The starting design was a 72-residue minibinder that lay against the RanBD1 domain of Ran-specific GTPase-activating protein 1 from Saccharomyces cerevisiae, touching it mainly through its second helix and the loop that follows.

Target sequence: HFEPVVHLEKVDVKTMEEDEEVLYKVRAKLFRFDADAKEWKERGTGDCKFLKNKKTNKVRILMRRDKTLKICANHIIAPEYTLKPNVGSDRSWVYACTADIAEGEAEAFTFAIRFGSKENADKFKEEFEKAQEINKK

Starting design: MSPLERLRRLAESTLRDLSRRGEVALRAGTAEGRRERRELRRIAQAVIAYTRERGIPFGLPDALWPTEEDNQ

The two are predicted to dock like this:
């Protein structure tokens, strides 16, 4: 990684996110397990961002769908979450999330998140775990 | 080995086999392949639901997700 000099590269922040720093961004497809239907369903495709709040120092995932721009994932990257491999995929992760607020009210979901490549999936895990360390403090 | 560990390993093996068969069916690009992938998906989702109820979560393999052609 070339973190020391390039930290400044992530300050492309617009209005509503002025109190947050973009630590990481990657294209992803998000899936959510529907407990009533007992099956996985697609929830959205777009940019997945890790945002660090400058006031609280907490890092969250914010993801918006491409076409509608509606939020499809919004949750703190909690230290207790565990990214599990997905059988039949080398470019996705599965994890349980206890409090997603994409739709306002906090809800528990199991997510699967898939990337364009194994390289992107490996980088996502690395950044996810770094964010968890930040959130432990 | 515990019963849950045995279940986890069996489910992993089953999902891996379904995934491989799904990849073959997807590459074929035929109506029969699309029908087979729908059946493989149904089976995979049932395995996933069963193991989730027992505390063992799995995702759906890449090859088994619906495509736009699956809806035609």

The binder's second helix covered target strand residues F33, K38, E39, W40 and T110. Its loop made backbone hydrogen bonds to target W40, N86 and G88, then placed binder D62 beside target R91 and R114, and binder W65 against target F31, W40 and K41. From the first helix, binder R16 rested on target V87.

All structures and outcomes here came from computation, and none was measured in an experiment. Each variant made replacements in the binder and was compared with the running best, initially the starting design.

## Variant 1: positions 61 and 65

Replacing P with I at position 61 and W with M at position 65 was computed to be strongly unfavorable. The loop proline had rested on target G88, and the tryptophan on target F31, W40 and K41. The variant could not be placed reliably, so lost loop rigidity and lost aromatic surface were only possible explanations.

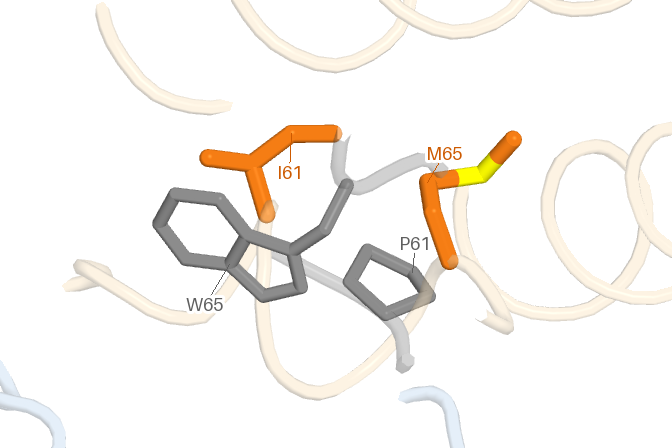
P to I at position 61 and W to M at position 65, with the old binder overlaid on the new pose (old side chains gray, new orange; target residues, elsewhere blue, are too distant to draw). Only one of the repeated predictions is pictured each time, with dashes for its possible hydrogen bonds; some don't hold up in repeat predictions, and the text doesn't count them.

## Variant 2: positions 61 and 65

P to T at position 61, with W to I at position 65, was computed to be highly unfavorable. Again no dependable pose emerged. Two branched side chains apparently could not stand in for the two rings, though neither replacement was tested alone.

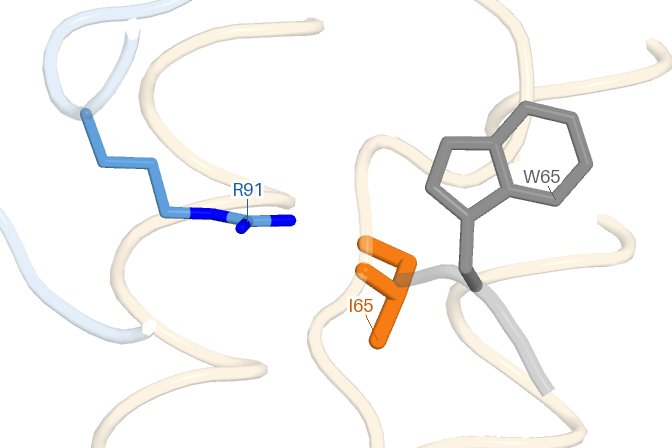
W to I at position 65 near target R91, with the old binder overlaid on the new pose.

## Variant 3: positions 62 and 65

The pairing of D to W at position 62 and W to Q at position 65 was computed to be very unfavorable. The aspartate had hydrogen-bonded to target G88 and S89 and formed salt bridges with target R91 and R114. Removing both its charge and the aromatic ring at 65 plausibly cost the loop two anchors, but the new pose was too uncertain to interpret.

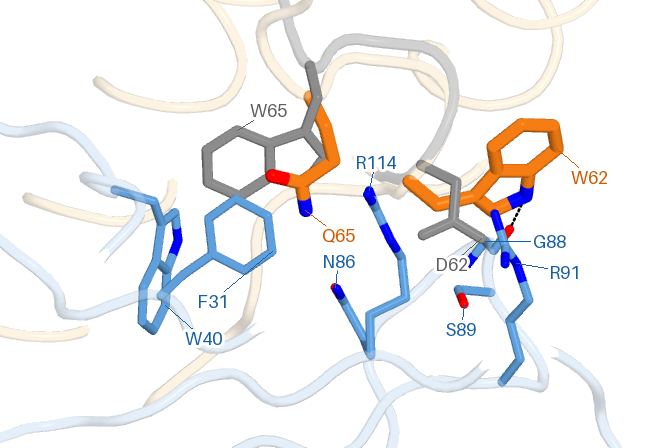
D to W at position 62 and W to Q at position 65, with target F31, W40, G88, S89, R91 and R114.

## Variant 4: positions 45 and 58

Q to Y at position 45 and F to Q at position 58 were together computed to be about neutral, and were not kept. On the second helix, tyrosine preserved the hydrogen bond to the target W40 backbone and added packing on target F33 and W40. Loop residue 58 kept its backbone bond to target W40 but left target V87. Gains and losses may have cancelled.

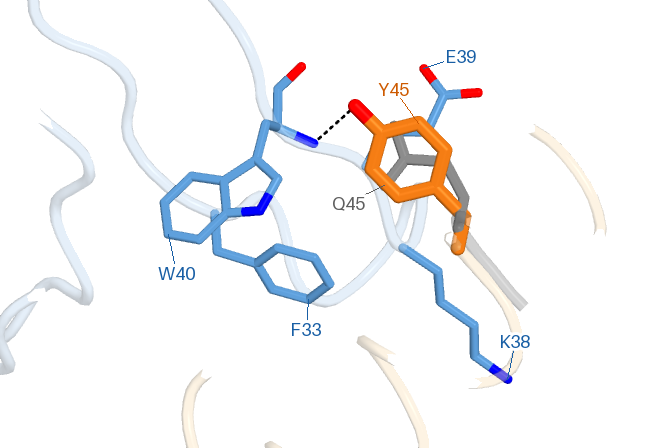
Q to Y at position 45, with target F33, K38, E39 and W40.

## Variant 5: positions 52 and 59

A variant with R to A at position 52 and G to A at position 59 was computed to be unfavorable. Binder A52 still touched target F33 but lacked arginine's hydrogen bond to target T110. Binder A59 kept the backbone bond to target N86 and gained contact with target W40. Shorter reach at 52 or reduced loop flexibility at 59 could have been responsible.

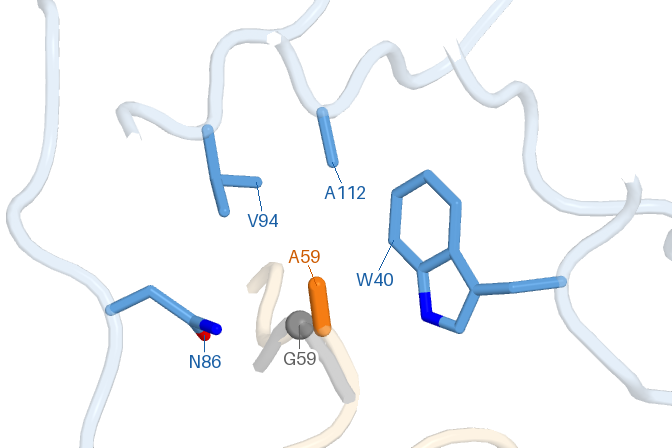
G to A at position 59, with target W40, N86, V94 and A112.

## Variant 6: positions 16 and 45

R to Y at position 16, combined with Q to K at position 45, was computed to be strongly unfavorable. Tyrosine only grazed target V87, where arginine had packed. Lysine formed a salt bridge with target E39 but gave up the hydrogen bond to the target W40 backbone. The new charge pair apparently did not offset the losses.

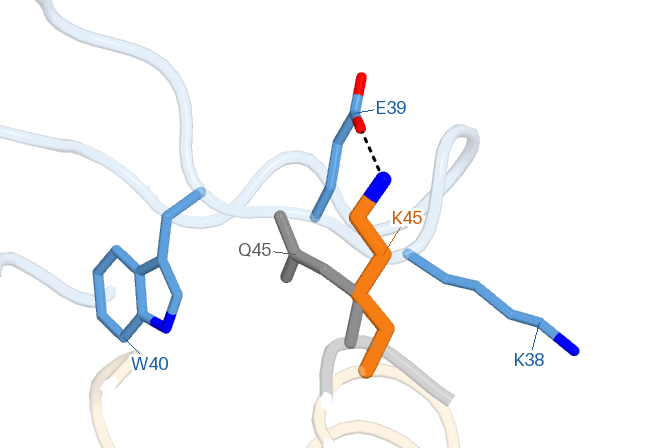
Q to K at position 45, with target K38, E39 and W40.

## Variant 7: position 45

On its own, Q to M at position 45 was computed to make little difference, and the running best stood. Methionine lost the hydrogen bond to the target W40 backbone but lay against both target E39 and W40. That bond therefore seemed dispensable when a flexible nonpolar side chain supplied packing instead.

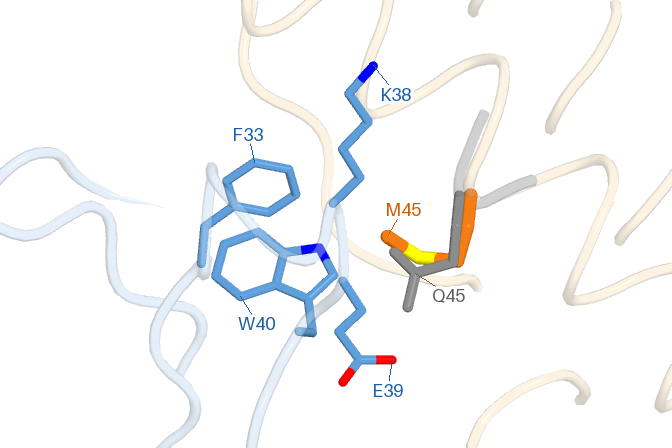
Q to M at position 45, with target F33, K38, E39 and W40.

## Variant 8: positions 19 and 60

S to L at position 19 plus L to V at position 60 was computed to be unfavorable by a wide margin. The first-helix serine had scarcely reached target G88, while the backbone of binder L60 had bonded to target N86. Valine branches close to the backbone and might have disturbed the loop, but there was no trustworthy pose to check.

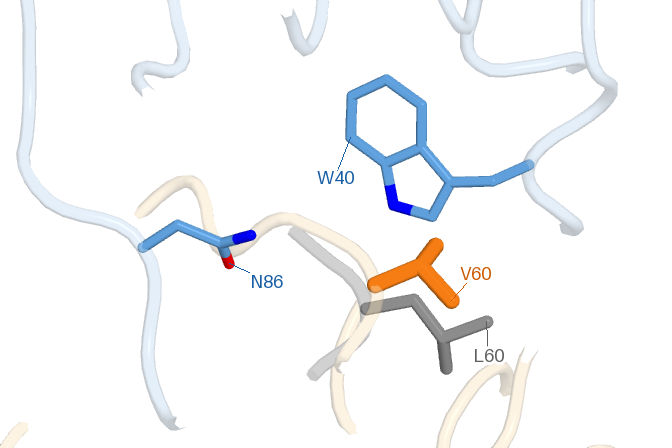
L to V at position 60, with target W40 and N86.

## Variant 9: positions 45 and 48

Together, Q to Y at position 45 and I to F at position 48 were computed to be highly unfavorable. Both rings met target W40, and phenylalanine added target F33. However, binder R52 lost its hydrogen bond to target T110, and binder E53 its salt bridge to target K38. Since tyrosine had been tolerated in variant 4, the phenylalanine or the combined bulk may have shifted the helix.

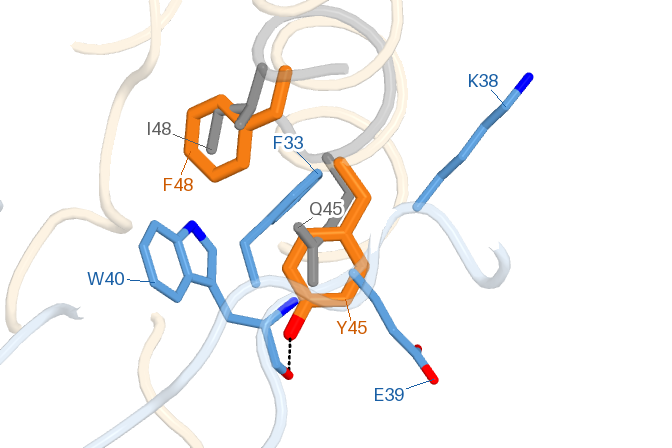
Q to Y at position 45 and I to F at position 48, with target F33, K38, E39 and W40.

## Variant 10: position 19

The single replacement S to L at position 19 was computed to be unfavorable. Leucine pressed against target G88, which serine had only brushed, while binder P61 lost that contact and binder E53 lost its salt bridge. Leucine may have competed with the binder's own loop for room. The larger drop in variant 8 suggested that valine at 60 had added a further cost.

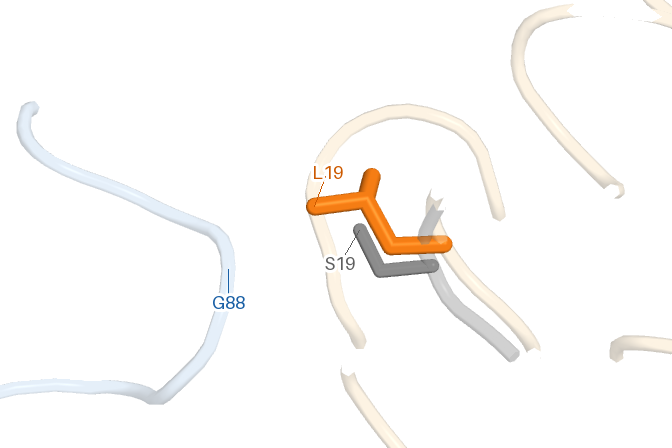
S to L at position 19, with target G88.

## Variant 11: positions 53 and 59

With E to D at position 53 and G to F at position 59, the computed effect was unfavorable. Aspartate retained the salt bridge to target K38. Phenylalanine kept the backbone bond to target N86 and reached target F31, W40, S92, V94 and A112. Yet binder Q45 and I48 lost their hold on target E39 and W40, suggesting that filling this space displaced the second helix.

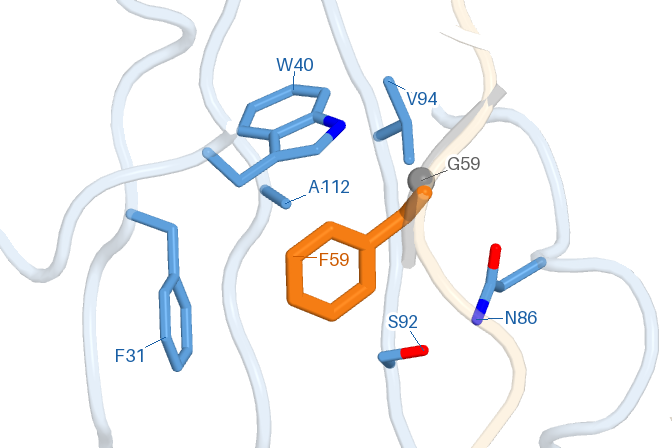
G to F at position 59, with target F31, W40, N86, S92, V94 and A112.

## Variant 12: positions 52 and 71

R to L at position 52, with N to L at position 71, was computed to be favorable, and both entered the running best. Binder L52 stayed on target F33 and traded the hydrogen bond to target T110 for packing, while binder A49 also reached F33. Leucine plausibly suited a patch offering an aromatic ring and a threonine methyl group. Loop position 71 had no consistent target contact before or after, though its contribution could not be excluded.

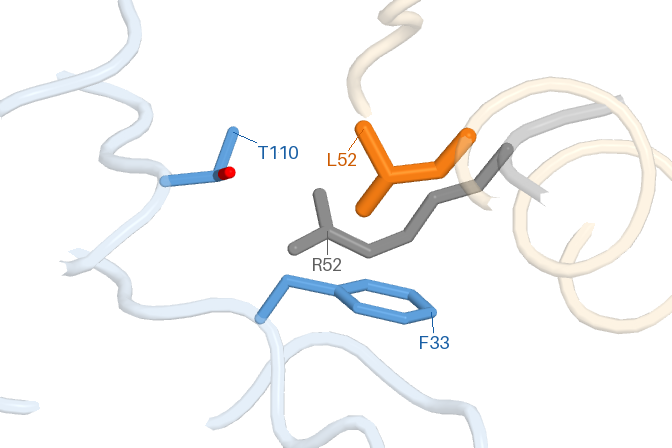
R to L at position 52, with target F33 and T110.

## Variant 13: position 62

D to E at position 62 was computed to be slightly favorable and was carried forward. The longer acid kept the hydrogen bond to target S89 and bridged both target R91 and R114, where aspartate in the running best had bridged only R91. Losing the backbone hydrogen bond to target G88 may have limited the gain.

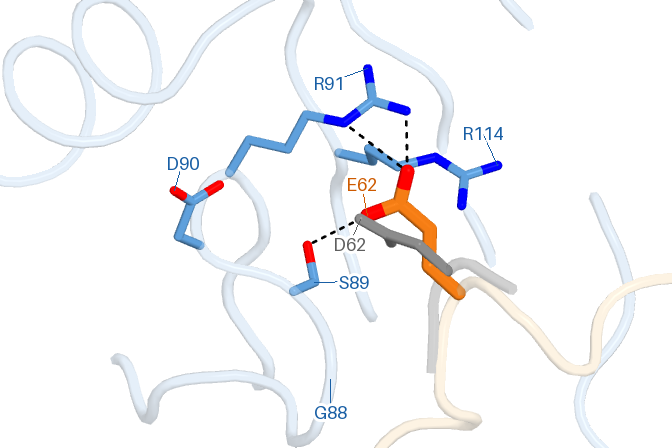
D to E at position 62, with target G88, S89, D90, R91 and R114.

## Variant 14: position 45

For Q to I at position 45, the computed effect was strongly unfavorable. Glutamine had touched target E39 and bonded to the target W40 backbone; the isoleucine variant had no reliable placement. Methionine had been tolerated without that bond in an earlier background, so isoleucine's branched shape seemed a likelier cause than lost polarity.

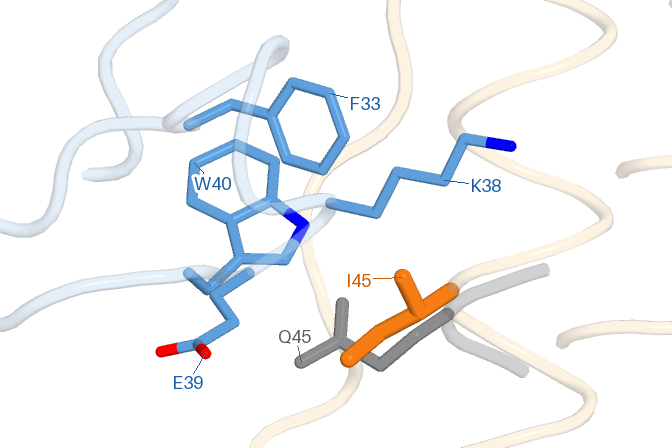
Q to I at position 45, with target F33, K38, E39 and W40.

## Variant 15: positions 48 and 61

I to M at position 48 alongside P to Y at position 61 was computed to be very unfavorable. Methionine hardly met target F33 and W40, where isoleucine had packed. Tyrosine spread over target N86, V87 and G88, much more than proline had, but binder F58 lost its backbone bond to target W40 and its contact with V87. Both helix and loop may have been unseated.

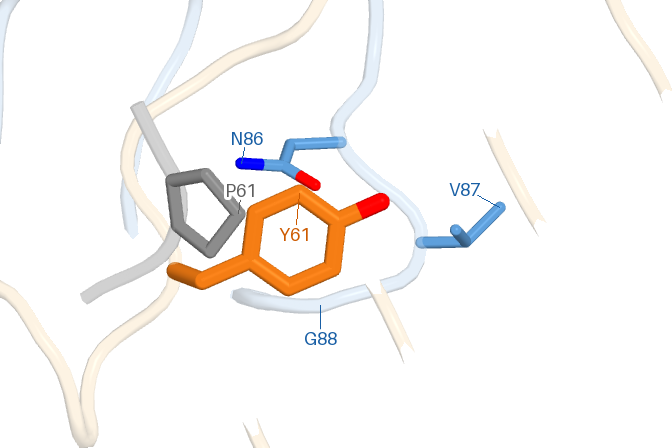
P to Y at position 61, with target N86, V87 and G88.

## Variant 16: positions 45 and 62

Q to N at position 45, with E to D at position 62, was computed to be favorable and became the running best. Asparagine kept glutamine's contacts with target E39 and W40. Aspartate regained the backbone bond to target G88, but lost the bridge to target R114 and sat near the like-charged target D90. This design differed from variant 12 only at 45, pointing to asparagine as the source of the gain, although its unchanged contacts did not explain why.

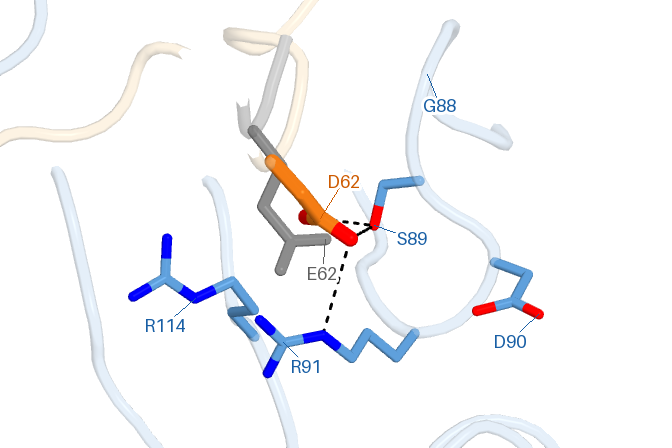
E to D at position 62, with target G88, S89, D90, R91 and R114.

## The resulting design and the target's preferences

Variant 16 was the best overall, computed to be strongly favorable relative to the start. It carried Q to N at position 45, R to L at position 52 and N to L at position 71.

Final design: MSPLERLRRLAESTLRDLSRRGEVALRAGTAEGRRERRELRRIANAVIAYTLERGIPFGLPDALWPTEEDLQ

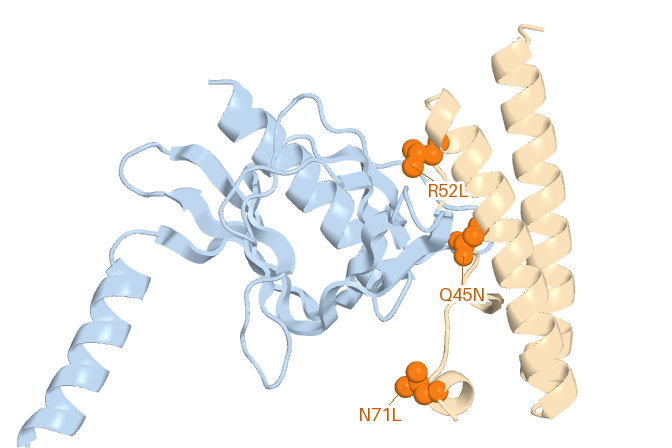
The whole final complex, with the target pale blue, the binder pale orange and side chains that differ from the start as orange spheres.

The predictions favored a compact nonpolar helix face, with binder I48, A49 and L52 covering target F33, W40, K38 and T110. At binder position 45 they preferred asparagine, bonded to the target W40 backbone. In the loop, they favored backbone hydrogen bonds from binder positions 58 to 60 to target W40 and N86, an acid at 62 beside target S89 and R91, and tryptophan at 65 against target F31 and W40. Binder E12, L15 and R16 completed the modelled interface around target V87.

The predictions argued directly against isoleucine at binder position 45 and leucine at 19. On the weaker evidence of paired replacements, they also favored leaving binder I48, G59, L60, P61 and W65 alone, and avoiding bulky side chains that gain local contacts while loosening those of the helix or loop.